# Design review: a minibinder for methylated-DNA--[protein]-cysteine S-methyltransferase

The target is methylated-DNA--[protein]-cysteine S-methyltransferase from Candidatus Marsarchaeota group 2, possibly a single domain of it.

Target sequence: MVGKTYTEYYSSPIGYYQIVCDDFAVLSVKKVWGEGDSEPNDLARKCACELSEYFGGGRREFSVPVRFDVGTPFQRAVWSTLTKIPCAQTWSYKQVANSLGVKCYRAVGSACGKNPLEIIVPCHRVVDSRGLGGYSAGLDAKVYLLRLEADAVKALLKKV

Starting binder: MEYEEFFKVAGWNEKETKAFEKLIRIMRKVKEKNKKLGKLSKKDYKFLKNQIDEIGKTFKVNKVIFYILAEDLLEDVIKKLQ

This is the structural model for those sequences.
């Protein structure tokens, strides 16, 4: 079923994010080159607010409903698995594949690059065992997001 | 035991946890050693940087997170000695 979609933009420290929703779920969060025309609904505004809280360091989990309307069954399985990676933790492509019960590590990497819901589906938390690996929004963005999340965990060191 | 909540959230395995605990102990020892000087000596700064690199060899997929946290701890030591 094709329904009306709504669009909002969030200006982050690493560039603009475009949010696309329908009435029930966030469908897309992608880093984009610049701000476009917006026609938000309440859900799109809520998603922008949660992104703002995430980039401010106060949010580690997202509450907005999401739905995958794109991707092959394999891609959707990968994206669902990525949501299991907690904030400030990283998994290897092998760990993601093992969680899925598959051995196609490069295909997992390709699926991560096609992620429709950046940040909320945390493909930035997937690294190559030898280094950072790739990231669809660029390696500078990946490092920024990982640093942001590490700073939240660092606060627990101060309590001790 | 001392940083149990931190290690739980960080999701590090036993080897990574022990390695990071070792780094914390080293930084505390060096901080105490330099307390009367009122700053981190150039020799001890180099020593800590080398220890971060050596201990970092234990971290594979978690190396980026480790490095970020370890450098922040070093900065904290420098700041607290001033």
């Amino acid at each position: 079923m094709v329904g009306k979609t709504y669009t909002e933009y969030y200006s982050s420290p690493i560039g603009y994010y475009q949010i696309v929703c329908d009435d029930f779920a966030v469908l897309s969060v992608k880093k984009v080159w610049g701000e476009g025309d917006s026609e938000p609904n309440d859900l799109a505004r809520k998603c922008a607010c949660e992104l703002s809280e995430y980039f401010g360091g106060g949010r580690r989990e997202f509450s907005v409903p999401v739905r995958f309307d794109v991707g092959t069954p394999f891609q959707r399985a990968v994206w669902s698995t990525l949501t299991k990676i907690p904030c400030a933790q990283t998994w290897s492509y092998k760990q993601v594949a093992n969680s899925l019960g598959v051995k196609c590590y490069r295909a997992v990497g390709s699926a991560c690059g096609k992620n429709p819901l950046e940040i909320i589906v945390p493909c930035h938390r997937v690294v190559d065992s030898r280094g950072l690996g790739g990231y669809s929004a660029g390696l500078d963005a990946k490092v920024y997001l990982l640093r942001l999340e590490a700073d939240a965990v660092k606060a627990l060191l101060k309590k001790v | 035991m001392e940083y149990e909540e931190f290690f739980k959230v960080a999701g590090w395995n036993e080897k990574e946890t022990k390695a990071f605990e070792k780094l914390i102990r080293i930084m505390r020892k060096v901080k105490e050693k330099n307390k009367k000087l009122g700053k981190l000596s150039k020799k001890d700064y180099k020593f800590l940087k080398n220890q971060i690199d050596e201990i970092g060899k234990t971290f594979k997929v978690n190396k980026v997170i480790f490095y970020i946290l370890a450098e922040d701890l070093l900065e904290d030591v420098i700041k607290k000695l001033q």

All structures and binding outcomes here are computed predictions, not measurements.

## Helix 1 and the helices behind it

The first candidate changes A to L at position 10, and is predicted to bind far better than the starting design. The start has no reliable placement on the target, whereas here L10, in binder helix 1, rests against target V153. The larger hydrophobic side chain plausibly helps the helix settle. This becomes the current lead.

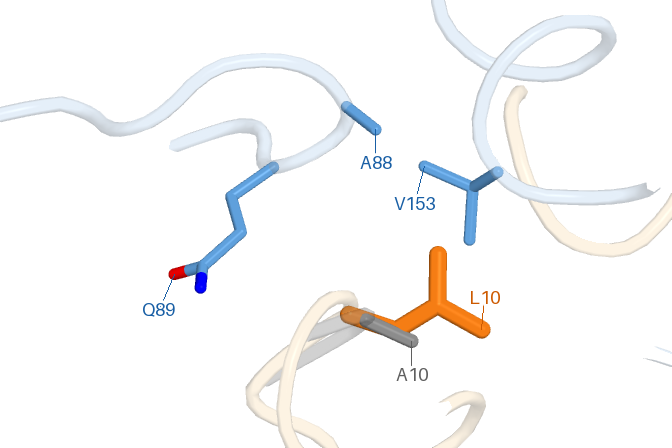
A to L at position 10 near target A88, Q89 and V153, with the old side chain gray, the new one orange and target residues blue. In every panel, a dashed line is a polar contact in that particular model; the description keeps to bonds found in a majority of the models.

Next come E to Y at position 2, F to R at position 6 and V to I at position 9. On this prediction, binding would be weaker, so the lead stands. Binder F6 covers target V153, L156 and L157, but R6 only grazes L157. Binder Y2 gives up target K158, I9 loses target L156, and the binder shifts. A charge facing that hydrophobic patch is a likely cause, though the mutations are not separated.

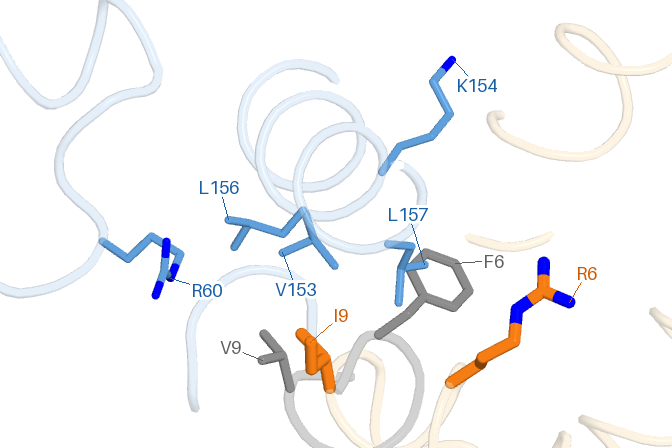
V to I at position 9 and F to R at position 6, with target R60, V153, L156 and L157.

With K to R at positions 8 and 31 and I to Q at position 68, the binder is likely far looser than the lead. No dependable pose remains. In the lead, K8 brushes target Q89, K31 hydrogen-bonds to the target V160 backbone, and I68 in helix 4 lies against target L146, R147 and A150. Polar glutamine may suit that last surface poorly, but any of the mutations could contribute. None is kept.

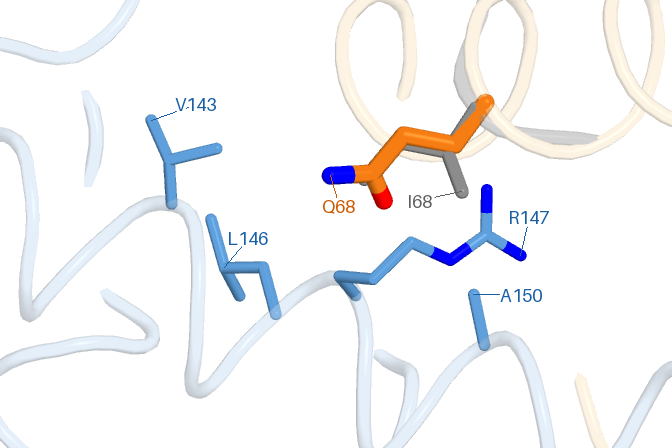
I to Q at position 68, with target V143, L146, R147 and A150.

## The loop at position 61 and the N-terminal end

Changing V to A at position 61 leaves predicted binding about the same. This binder loop residue trades contact with target S92 and Q95 for W91, and retains its backbone hydrogen bond to target T90. That bond needs no particular side chain, which may explain the tolerance. The lead keeps valine.

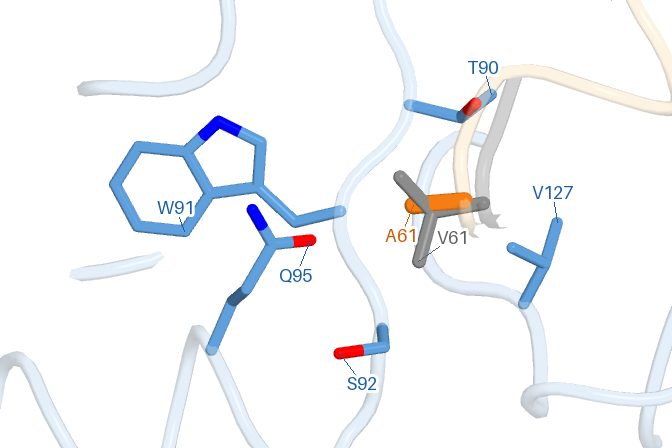
V to A at position 61, with target T90, W91, S92, Q95 and V127.

The candidate with Y to N at position 3, F to L at position 6 and V to F at position 64 is thought to be better able to bind. Binder Y3 leans on target L157, while N3 meets target K158 and hydrogen-bonds to its backbone. Binder L6 covers the same patch as F6. In helix 4, F64 extends valine's contact with target L132 to V143 and L146, although binder L10 leaves target V153. The added hydrogen bond and broader hydrophobic contact could both help, and all three mutations enter the lead.

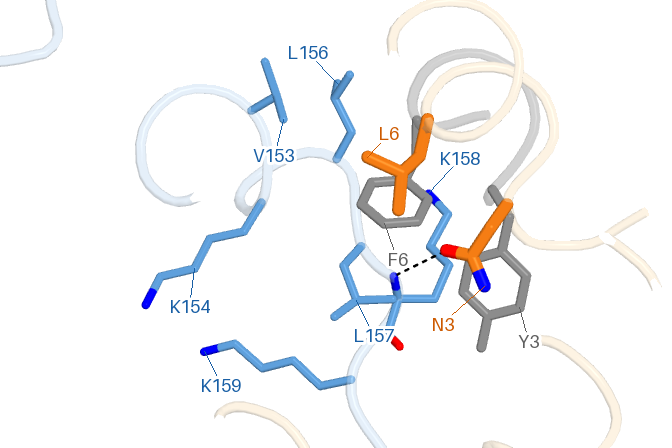
F to L at position 6 and Y to N at position 3, with target V153, L156, L157 and K158.

With L to A at position 6, the prediction is for little difference in binding. Binder A6 still touches target L156 and L157 but no longer reaches V153, which binder L10 picks up again. A neighbor may therefore compensate for the smaller side chain. The lead keeps leucine.

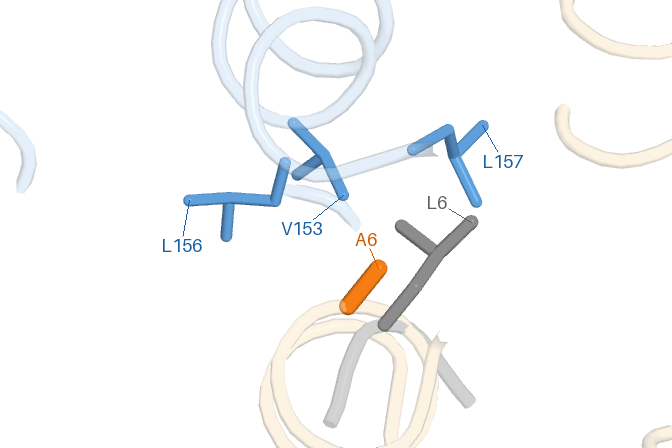
L to A at position 6, with target V153, L156 and L157.

## Helix 4 and the contacts on either side

Changing L to F at position 69 likely makes the binder tighter. Leucine, in binder helix 4, touches only target K154, whereas phenylalanine also reaches A150 and L157. The ring appears to cover more nonpolar surface, outweighing losses elsewhere, including the hydrogen bond from binder R28 to the target K159 backbone. F69 is carried forward.

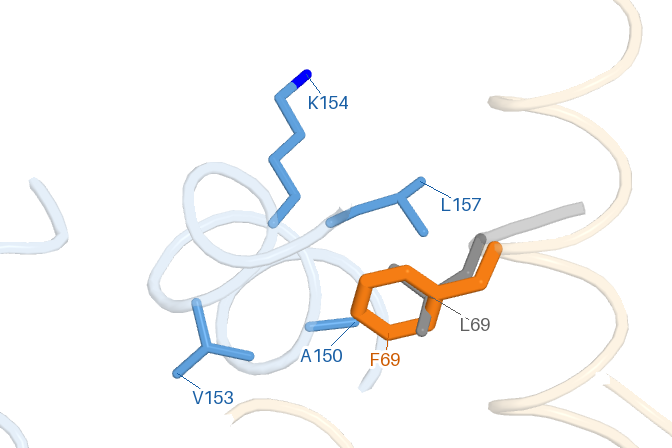
L to F at position 69, with target A150, V153, K154 and L157.

For N to K at position 62, predicted binding stays roughly level. Binder N62 hydrogen-bonds from its loop to target T90, which lysine hardly reaches. Meanwhile, binder D72 gains a salt bridge with target K159 and loses its close approach to the like-charged D151. These effects may cancel, and the lead is unchanged.

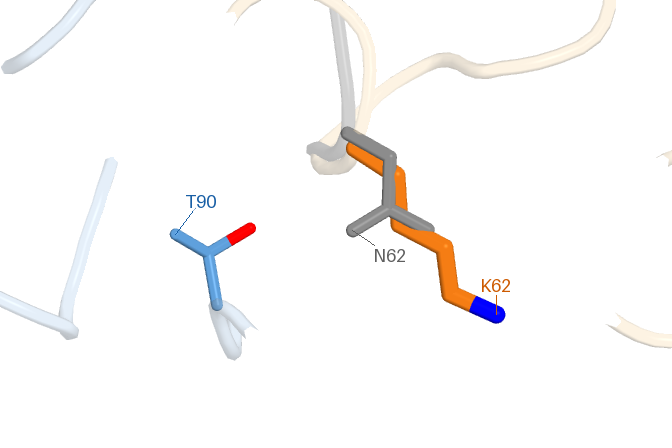
N to K at position 62, with target T90.

Reverting N to Y at position 3 is thought to leave the binder less able to bind. Tyrosine returns to target L157 and forfeits the backbone hydrogen bond to K158. Binder E2 also loses target K158, and binder E5 and L6 lose target L156. This isolated reversal supports a role for asparagine, probably in securing the binder's N-terminal end. N3 stays.

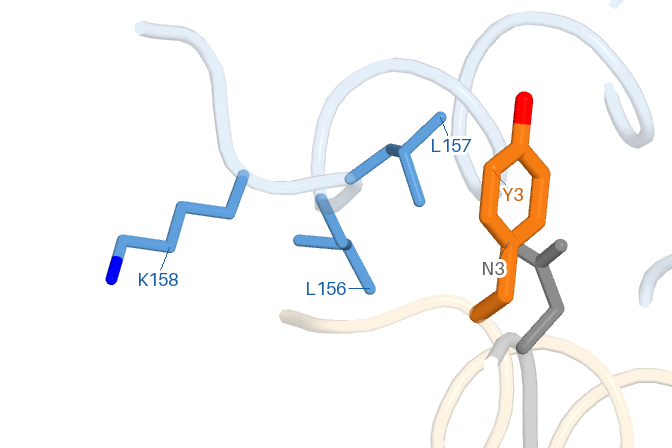
N to Y at position 3, with target L156, L157 and K158.

On this prediction, I to Y at position 65 would make little difference to binding. Isoleucine in binder helix 4 only skims the target, while tyrosine sits against target A88, Q89, L146 and A150 and hydrogen-bonds to the L146 backbone. The contacts do not explain why this brings no gain. The lead keeps I65.

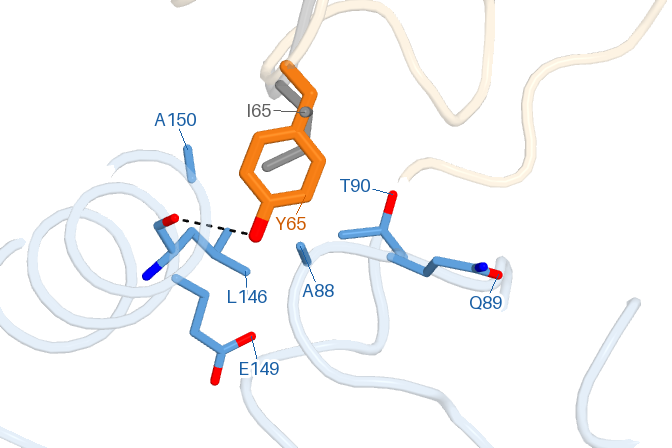
I to Y at position 65, with target A88, Q89, T90, L146 and A150.

## Around the target's C-terminal tail

With L to R at position 6, the binder is likely far looser. Arginine retains target L157 but loses L156, and binder E2 and N3 come away from target K158. Since phenylalanine, leucine and alanine are all tolerated here, the inference is that this hydrophobic patch accepts varied sizes but not arginine's charge. The mutation is dropped.

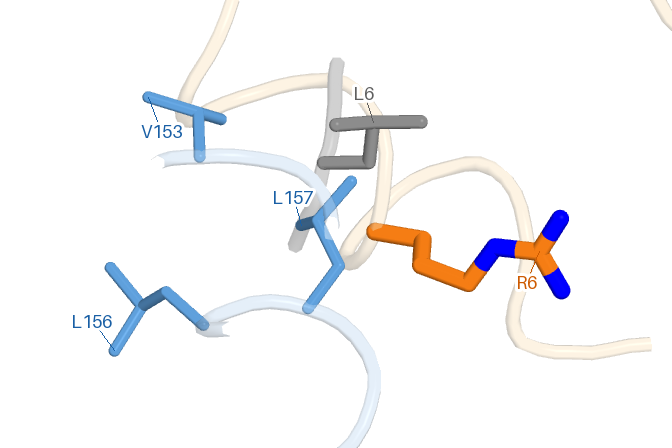
L to R at position 6, with target V153, L156 and L157.

For K to W at position 31, predicted binding deteriorates sharply. Lysine in binder helix 2 touches the target's last residue, V160, and hydrogen-bonds to its backbone. Tryptophan makes no lasting contact, and binder E2 and N3 again lose target K158. A flexible amine seems better suited to holding this chain end than a bulky ring. K31 stays.

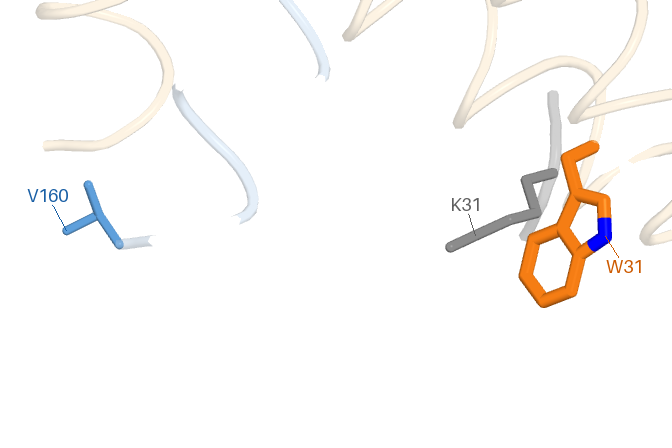
K to W at position 31, with target V160.

Combining E to K at position 2, V to I at position 61 and V to T at position 77 is thought to leave the binder much less able to bind. Binder K2 loses target K158, perhaps through charge repulsion, and N3 loses it too. Binder I61 keeps its backbone bond to target T90 but drops V127. In helix 4, the more polar T77 gives up target V160. The cost cannot be assigned to one mutation, and the lead stands.

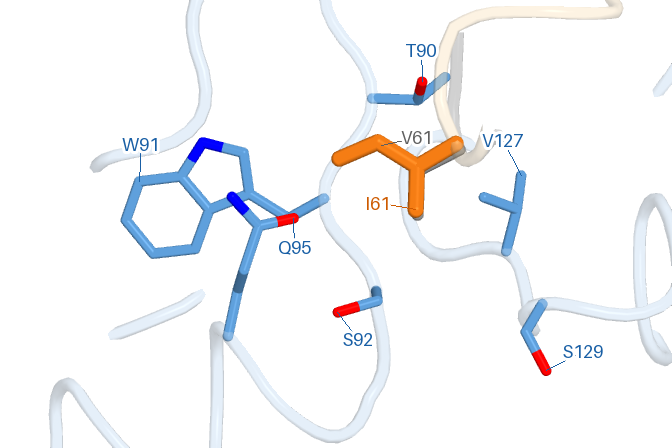
V to I at position 61, with target T90, W91, S92 and V127.

Changing E to L at position 5 would, by prediction, make binding much weaker. This binder helix 1 position moves from target L156 to L157, while binder E2 and N3 lose target K158. Leucine may draw the helix into a different arrangement, at the expense of the tail contacts. The lead keeps E5.

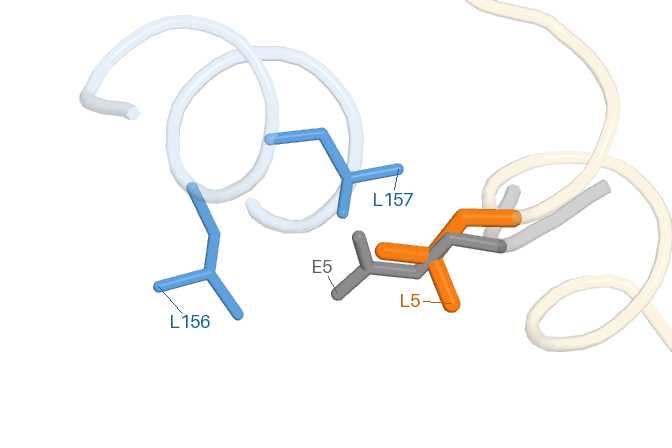
E to L at position 5, with target L156 and L157.

## The sides of the target's last helix

With N to D at position 3, V to E at position 9 and D to M at position 72, the binder is likely looser. Binder D3 preserves asparagine's contacts with target K158. Binder E9 gains a salt bridge with target R60 but loses V153. Binder M72 removes the like-charge pairing with target D151 and touches K154 and L157. Much of this looks favorable, so the explanation is uncertain, though a charge beside the hydrophobic patch may be costly. None is kept.

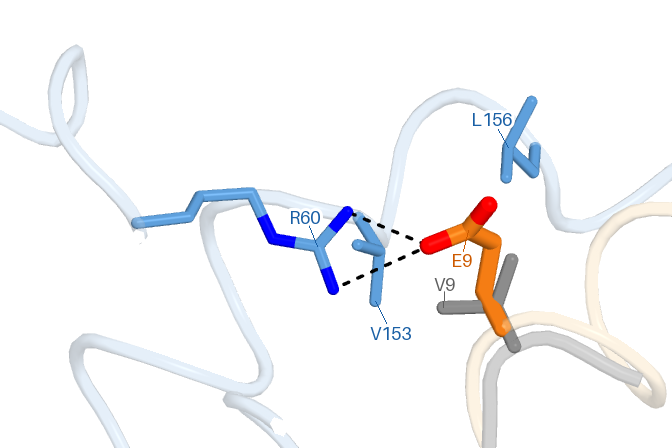
V to E at position 9, with target R60, V153 and L156.

For D to R at position 76, predicted binding improves. Aspartate in binder helix 4 touches target K159 and V160 and hydrogen-bonds to the V160 backbone. Arginine instead bonds to the backbones of target K154 and L157 and lies along L157 and V160. Its long, positive side chain plausibly suits the exposed carbonyls where the target helix ends. Binder R28 also regains the target K159 backbone, and binder D72 no longer crowds target D151. This becomes the current lead.

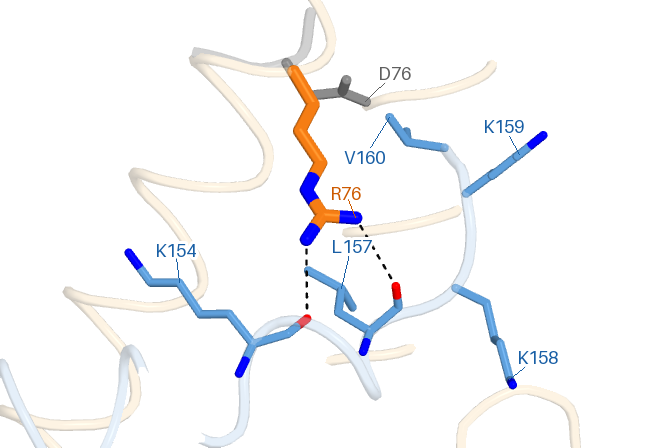
D to R at position 76, with target K154, L157, K158, K159 and V160.

The candidate with G to S at position 11, F to L at position 69 and D to Y at position 72 is thought to be far less able to bind. Binder position 11 only brushes target Q89 either way. Binder L69 retains target K154 but loses the ring's contacts with A150 and V153. Binder Y72 gains target L157 but sacrifices the salt bridge with K154. The loss fits the earlier preference for F69, although the other mutations may add to it. The lead stands.

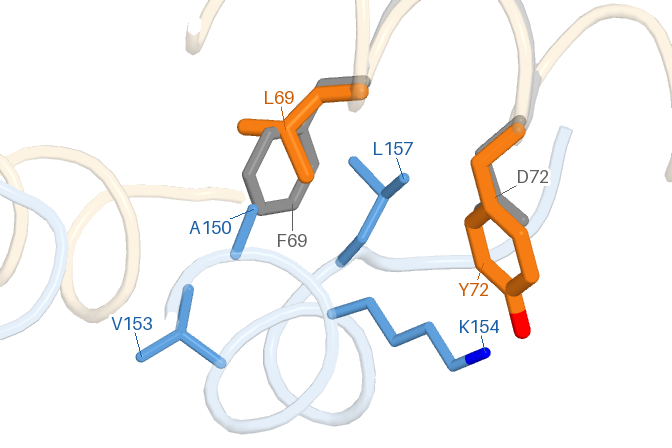
F to L at position 69 and D to Y at position 72, with target A150, V153, K154 and L157.

## What the target wants from a binder

The best design carries N3, L6, L10, F64, F69 and R76. It has a confidently modelled interface and is predicted to bind far better than the start.

Final binder: MENEELFKVLGWNEKETKAFEKLIRIMRKVKEKNKKLGKLSKKDYKFLKNQIDEIGKTFKVNKFIFYIFAEDLLERVIKKLQ

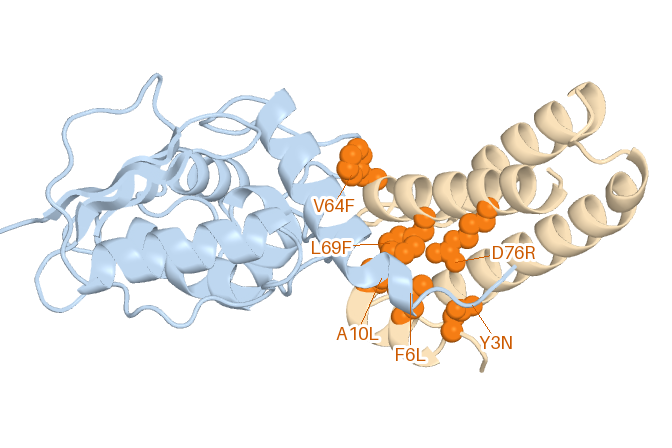
The final complex, with the target pale blue, the binder pale orange and side chains that differ from the start as orange spheres.

The predictions favor nonpolar cover along the target's last helix. Binder L6, V9, F20 and L73 meet target V153, L156 and L157, while I68 and F69 flank target A150, and F64 reaches target L132, V143 and L146. An aromatic ring is preferred to leucine at position 69. Binder L10 gives the first gain, though it has no steady target contact in the final model.

Along the target's tail, the predictions favor side chains that hydrogen-bond to backbone: binder N3 to K158, R28 to K159, K31 to V160, and R76 to K154 and L157. Binder D72 adds a salt bridge with target K154. Binder V61 and N62 hold target T90, and each tolerates the single substitution tried there.

The predictions argue against arginine at binder position 6, leucine at 5, tyrosine at 3 and tryptophan at 31. Each costs the binder's N-terminal contacts with target K158, so those are worth checking after any mutation. Extra contact alone, as with binder Y65, need not improve predicted binding.